Fitting a nanobody to a DUF2384 domain protein

A surface built largely from alanine, glycine and leucine offers a binder few polar side chains to hold. That was the problem posed by this site on a DUF2384 domain-containing protein from a Solirubrobacterales bacterium, where nonpolar stretches of helix and loop lay beside scattered charges. All structures and binding effects described here were computed, not measured in a laboratory.

Target sequence: MTLTEVGQSETTFAGRLAAAALGSGVGLVDLERLLPVSERTLRRWLDGETNPRPRDRERALEVIVVLEELARVFKPEGAAIWLFAPNPAFDFAKPADLLTEGRYLEVIGAIEAMGEGVFV

Starting nanobody: QVQLQESGGGLVQAGGSLRLSCTASGRTSKLLTMGWFRQAPGKDREFVAAIILGVGVTDNAGSVKGRFTISRDNAKNTVYLQMNSLKPEDTAVYYCAASEDLGPLRADSFDYWGQGTQVTVSS

Predicted starting complex, target first:
């Protein structure tokens, strides 16, 4: 294997995005609702054809972390249900809407609290 | 628009190994995910393993974890399922499946299916 091919594993942007999506059970339609990029752009990222611009990369990494945390708490598919359902903890806003508003820290904090849920 | 052809099935004794292959043809450029499902007599199809073609990230069902390995050769539009330490309960028709999407890894999320290949594991 070449060094360039090693860089496209789960430690690369594309590999980490794919692994997070698989682990949380989200698909392209869910990712498109969470990120300000088209399905075509997402496919190119997942094929390793393009790297995201710095601005898109920052937003995508936030979403990746949220999906990784959700995969620790939910079985596959549960992440999408949680992300797109009104949530009493957010005055019945959807966690996905908070993410698109840049309120990443509030969303991650709620997920971490669920992971500790026995102790709230 | 996508055709999937499985091969490699057969009869094998418990503890043995088989390698299944699935070659995709047609309009394959939009495929993101390929995988394997299996169906034992009288049961629903169940997920076995999947791979994200562009990056090689995989997921396996718990019942086959550590025994089965999915891999791909994108130049040949082919995925493989290496099945080791086979048990009689692995007896089933194995179906190759493909999707233009990432998940979820359930049968109703895959649009393209092969005709299946029989795997029989005798004790």
């Amino acid at each position: 294997m070449t060094l360039t091919e090693v860089g496209q594993s789960e430690t690369t942007f594309a590999g980490r995005l794919a692994a997070a999506a698989l682990g949380s059970g989200v698909g392209l339609v869910d990712l498109e609702r969470l990120l300000p990029v088209s399905e075509r752009t997402l496919r190119r990222w997942l094929d390793g054809e393009t790297n995201p611009r710095p601005r898109d990369r920052e937003r995508a990494l936030e979403v990746i972390v949220v999906l990784e945390e959700l995969a620790r708490v939910f079985k596959p598919e549960g992440a999408a249900i949680w992300l797109f359902a009104p949530n009493p903890a957010f005055d019945f806003a959807k966690p996905a809407d908070l993410l698109t508003e840049g309120r990443y820290l509030e969303v991650i904090g709620a997920i971490e609290a669920m992971g500790e849920g026995v102790f709230v | 628009q996508v055709q999937l052809q499985e091969s490699g099935g057969g009869l094998v004794q418990a503890g043995g190994s088989l390698r299944l292959s699935c070659t995709a043809s047609g309009r394959t450029s939009k495929l993101l995910t390929m995988g394997w499902f299996r169906q034992a007599p009288g049961k629903d199809r169940e997920f076995v393993a999947a791979i994200i073609l562009g990056v090689g990230v995989t997921d396996n069902a718990g019942s086959v974890k550590g025994r089965f390995t999915i891999s791909r050769d994108n130049a040949k539009n082919t995925v493989y399922l290496q099945m080791n330490s086979l048990k009689p309960e692995d007896t089933a028709v194995y179906y190759c499946a493909a999707s233009e999407d990432l998940g979820p890894l359930r049968a109703d999320s895959f649009d393209y299916w092969g005709q299946g290949t029989q795997v029989t594991v005798s004790s």

Residues are numbered sequentially along each chain, not by an antibody scheme. In the nanobody's first binding loop, CDR1, Leu32 lay against target Leu28 and Leu46. In CDR2, Ile52, Val55 and Val57 covered a helical face from target Ala14 to Leu22. In CDR3, Asp101 hydrogen-bonded to the backbone of target Leu28, while Leu102, Leu105 and Arg106 met target Leu46, Leu22 and Glu77, respectively. Binder Lys30 and Glu100 made backbone hydrogen bonds with target Arg43. Each trial made substitutions in the incumbent, the best nanobody so far.

With Ile52→Leu and Gly54→Lys, binding was predicted to be poorer. Leu52 touched target Ala18 and Leu22 just as isoleucine had, and Lys54 rested against target Asp47, which glycine had only grazed. These contacts did not explain the loss. The starting design remained the incumbent.

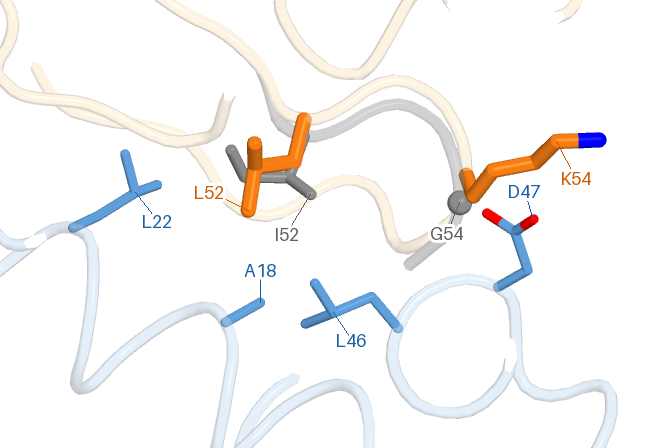
Ile52→Leu and Gly54→Lys, with old side chains in gray, new ones in orange, and target Ala18, Leu22, Leu46 and Asp47 in blue. These views use one predicted model apiece and draw its polar contacts as dashes; some don't hold up in repeat predictions, and the text doesn't count them.

In the calculations, Leu102→Ile with Pro104→Leu appeared to boost binding. Leu102 had reached only target Leu46, whereas isoleucine, which branches nearer the backbone, also met Ala18, Ala21, Leu22 and Gly27. Pro104 had skimmed target Gly25, but leucine settled against it and reached Pro76 and Glu77. Fuller nonpolar packing probably helped, though neither substitution was tested alone. Both were carried forward in the new incumbent.

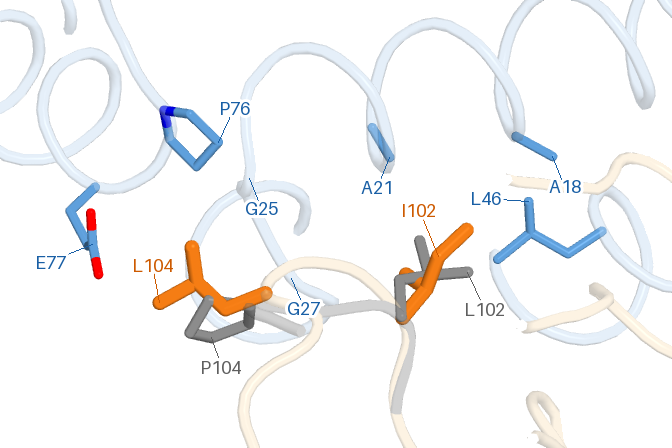
Leu102→Ile and Pro104→Leu with target Ala18, Ala21, Gly25, Gly27, Leu46, Pro76 and Glu77.

Glu100→Tyr with Gly103→Met greatly weakened predicted affinity. Tyr100 kept the backbone hydrogen bond to target Arg43. Met103 pressed on target Val26 and Gly27, where glycine had made only glancing contact, but binder Ile102 lost target Ala18. The added bulk may have unseated its neighbor.

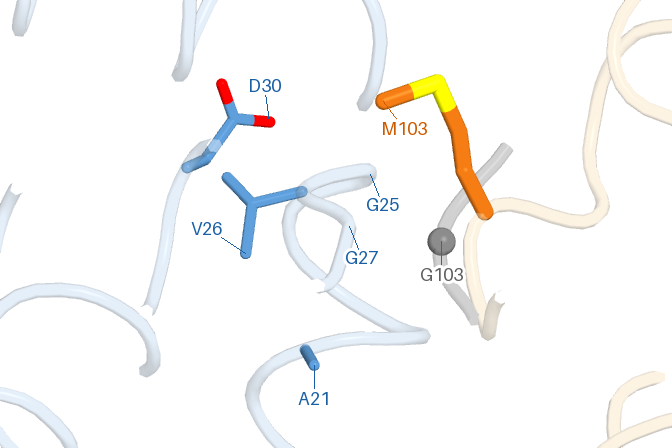
Gly103→Met with target Ala21, Gly25, Val26, Gly27 and Asp30.

In terms of modelled binding, Gly54→Ala, Gly56→Phe, Asp101→Glu and Ile102→Leu together were a large step backward from the incumbent. Ala54 touched target Asp47, and Phe56 gained a backbone hydrogen bond to target Ser9. However, the longer Glu101 gave up the bond to target Leu28 and sat near the like charge of target Glu39. Leu102 met only target Gly27 and Leu28. The CDR3 losses plausibly outweighed the CDR2 gains.

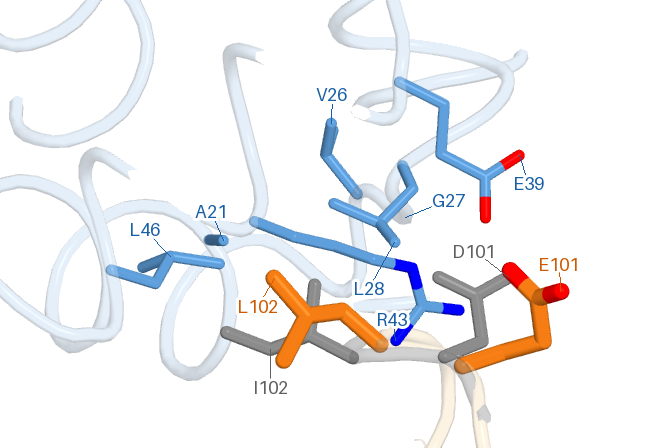
Ile102→Leu and Asp101→Glu with target Ala21, Gly27, Leu28, Glu39 and Leu46.

When introduced into the incumbent, Ile102→Leu and Gly103→Arg severely impaired computed binding. Arg103 formed a salt bridge with target Asp30, but Leu102 kept only target Leu46, and binder Leu104 left target Gly25 and Pro76. A new ion pair apparently could not repay the lost packing.

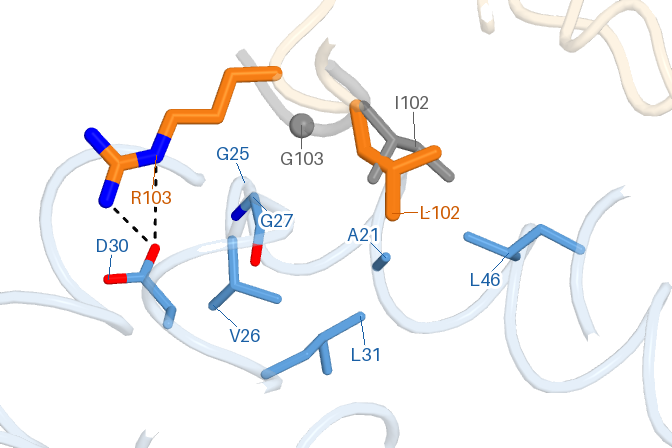
Ile102→Leu and Gly103→Arg with target Ala21, Gly25, Gly27, Asp30 and Leu46.

With Leu32→Ser and Val55→Ser, binding was expected to be far poorer. Leu32 had lain against target Leu28, Arg43 and Leu46, whereas serine offered just a hydrogen bond to Arg43. Ser55 lost valine's hold on target Ala14 and Gly15, and binder Lys30 lost its bond to target Arg43. Serine was probably too small to cover these patches.

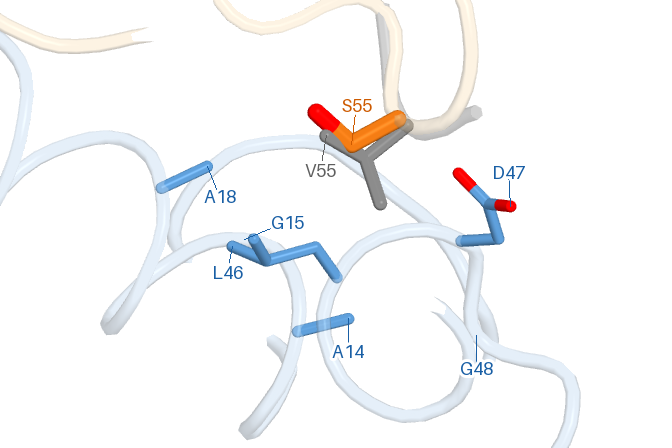
Val55→Ser with target Ala14, Gly15, Ala18 and Leu46.

According to the prediction, Gly103→Ala with Leu104→Tyr appeared to compromise binding badly. Ala103 added no firm contact, and Tyr104 abandoned target Gly25, Pro76 and Glu77 for Leu22. Binder Ile102 and Leu105 both lost that same leucine, suggesting that the ring displaced them.

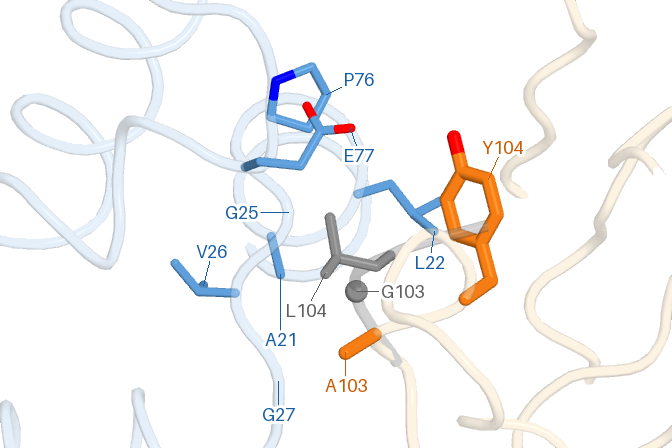
Gly103→Ala and Leu104→Tyr with target Leu22, Gly25, Pro76 and Glu77.

The combination of Leu32→Phe, Gly54→Ala, Asp101→Glu and Leu104→Phe sharply lowered predicted affinity. Every substitution added bulk, but no reliable bound arrangement emerged, so contacts could not show which was responsible.

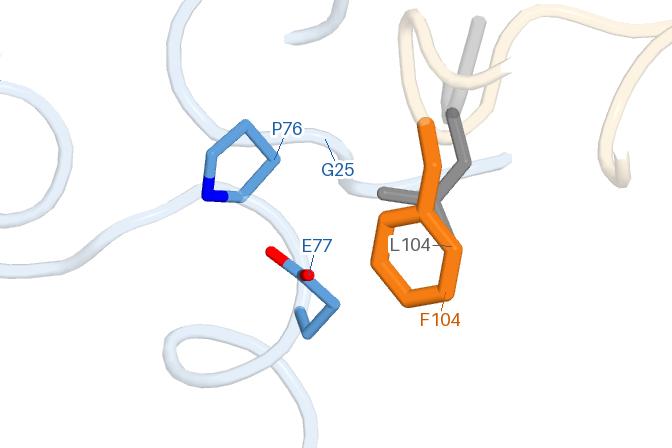
Leu104→Phe with target Gly25, Pro76 and Glu77.

For computed binding, Ile52→Phe, Val57→Leu, Glu100→Gln and Ile102→Gln were a major setback. This complex was also too uncertain to interpret. A polar amide would be expected to suit Ile102's nonpolar surroundings poorly, but that remained conjecture.

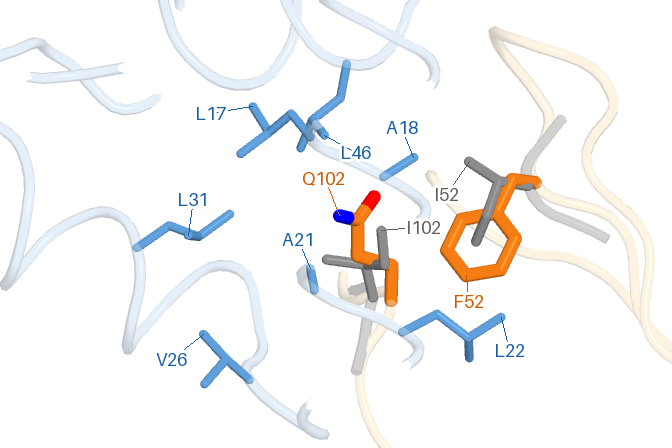
Ile102→Gln and Ile52→Phe with target Ala18, Ala21, Leu22 and Leu46.

Once introduced, Gly54→Leu and Gly103→Lys strongly impaired modelled binding. Where the glycines had hardly touched, Leu54 met target Asp47, and Lys103 lay along target Val26 and Gly27 and paired with Asp30. Yet the nanobody shifted, and its Leu32, Val55 and Ile102 lost target Leu46, Gly15 and Ala18, respectively. The new contacts seemed to come at the expense of the existing fit.

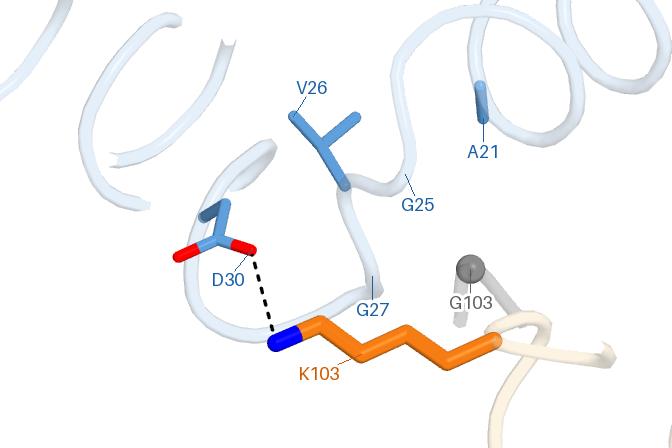
Gly103→Lys with target Val26, Gly27 and Asp30.

With Val55→Thr, Glu100→Pro, Gly103→Ser and Leu104→Ile, binding was predicted to be much poorer. Thr55 kept valine's contacts and added target Ala18, while positions 100 and 103 changed little in what they touched. Ile104, however, left leucine's partners for target Leu22, which binder Ile102 and Leu105 lost. This echoed the tyrosine result and pointed toward CDR3 as the likely cause.

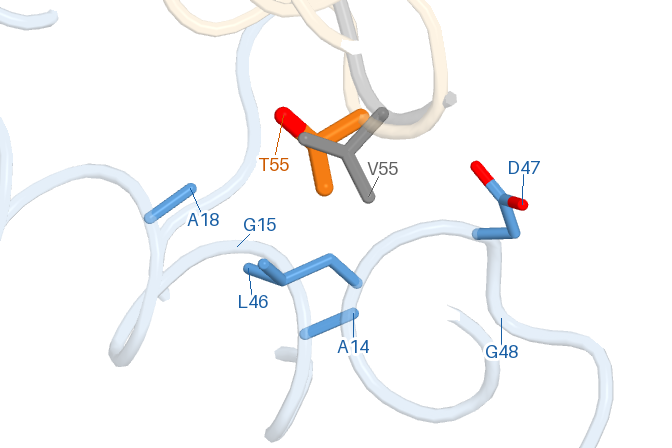
Val55→Thr with target Ala14, Gly15 and Ala18.

In the calculations, Gly56→Asp with Ile102→Phe appeared to compromise binding heavily. Asp56, like glycine, found no steady partner. Phe102 reached target Leu31 but lost Ala18 and Leu22, and binder Leu104 slipped off target Gly25. Being hydrophobic was seemingly not enough at position 102 without a matching shape.

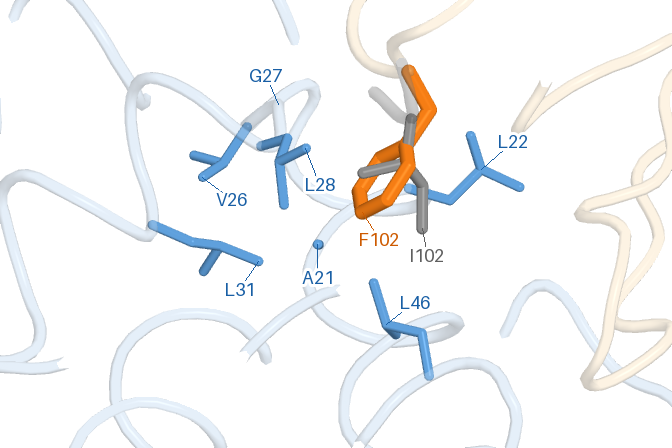
Ile102→Phe with target Ala21, Leu22, Gly27, Leu31 and Leu46.

Val57→Pro with Leu104→Phe greatly reduced expected affinity. Pro57 retained target Gly15, Ala18 and Ala19, but Phe104 traded leucine's partners for target Leu22. The nanobody moved, and its Ile102 lost target Ala18 and Leu22. Either proline's rigidity or the ring's bulk could have driven the movement.

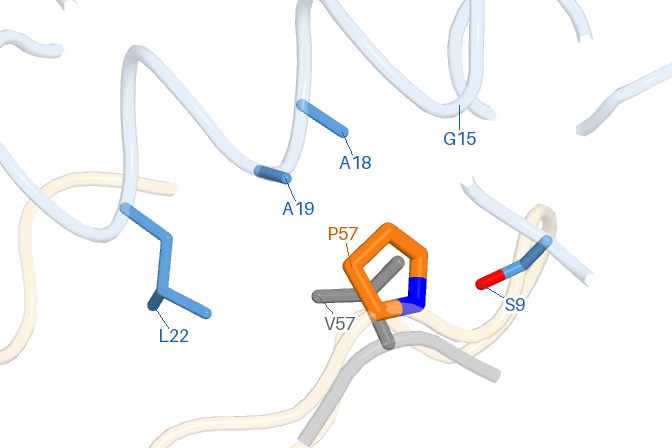
Val57→Pro with target Gly15, Ala18, Ala19 and Leu22.

In terms of predicted binding, Leu32→Phe with Gly103→Ser fell far behind the incumbent. Phe32 kept target Leu46 but lost Leu28 and Arg43. Ser103 merely brushed target Leu22, and binder Ile102 lost target Ala18 and Gly27. Neither larger side chain seemed to offer anything in return.

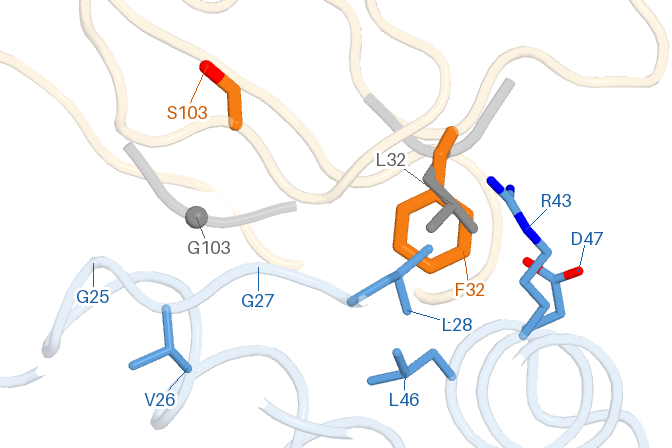
Leu32→Phe and Gly103→Ser with target Gly27, Leu28, Arg43 and Leu46.

When introduced together, Lys30→Arg, Leu32→Ile, Ile52→Val and Val55→Thr improved computed binding. Arg30 kept the backbone hydrogen bond to target Arg43 and gained a salt bridge with target Glu39, although it also approached Arg43's positive charge. Ile32 held target Leu28 and Arg43 while releasing Leu46, and Val52 preserved the contacts with target Ala18 and Leu22. Thr55, shaped much like valine, kept target Ala14 and Gly15 and added Ala18 and a backbone hydrogen bond to Ser9. Adding polar contacts with little disturbance to packing may explain the gain, but no single substitution could be credited. All four were carried forward.

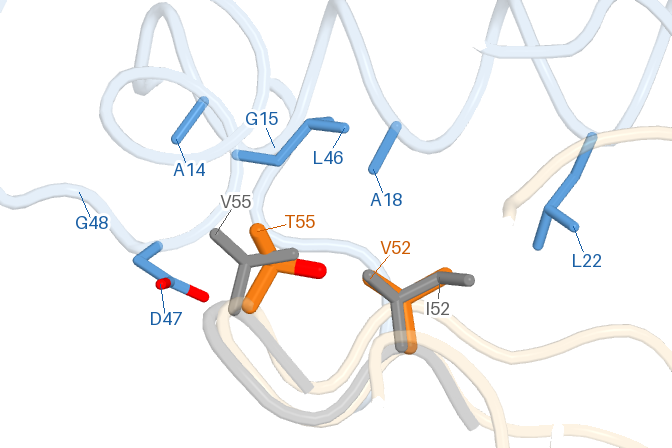
Val55→Thr and Ile52→Val with target Ala14, Gly15, Ala18 and Leu22.

This design was the best overall, combining Lys30→Arg, Leu32→Ile, Ile52→Val, Val55→Thr, Leu102→Ile and Pro104→Leu. It was predicted to bind far better than the starting nanobody, and its interface was modelled with confidence.

Final nanobody: QVQLQESGGGLVQAGGSLRLSCTASGRTSRLITMGWFRQAPGKDREFVAAIVLGTGVTDNAGSVKGRFTISRDNAKNTVYLQMNSLKPEDTAVYYCAASEDIGLLRADSFDYWGQGTQVTVSS

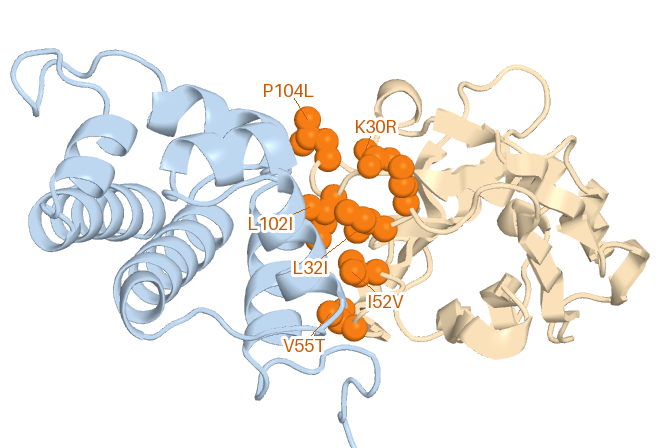
The final complex, with the target in pale blue, the nanobody in pale orange, and side chains that differ from the start as orange spheres.

The predictions favored a binder built around branched, nonaromatic side chains. In CDR3, they preferred isoleucine at 102, spanning target Ala18, Ala21, Leu22, Gly27 and Leu46, and leucine at 104, reaching target Gly25, Pro76 and Glu77. Compact Val52, Thr55 and Val57, helped by Leu105, covered the target's alanine-rich helix, while Ile32 covered target Leu28. Polar contacts completed the fit: the short Asp101 at the backbone of target Leu28, Arg30 beside target Glu39, and backbone hydrogen bonds to target Arg43 and Ser9.

The predictions disfavored designs with aromatic rings at binder positions 32, 52, 102 or 104, serine at 32 and 55, or glutamate at 101. Every design that replaced binder Gly54, Gly56 or Gly103 also lost, even when position 103 gained a salt bridge. Because substitutions always came in groups, these were trends and not isolated effects. Overall, the favored changes were modest ones that added contacts while leaving Ile102 and Leu104 seated.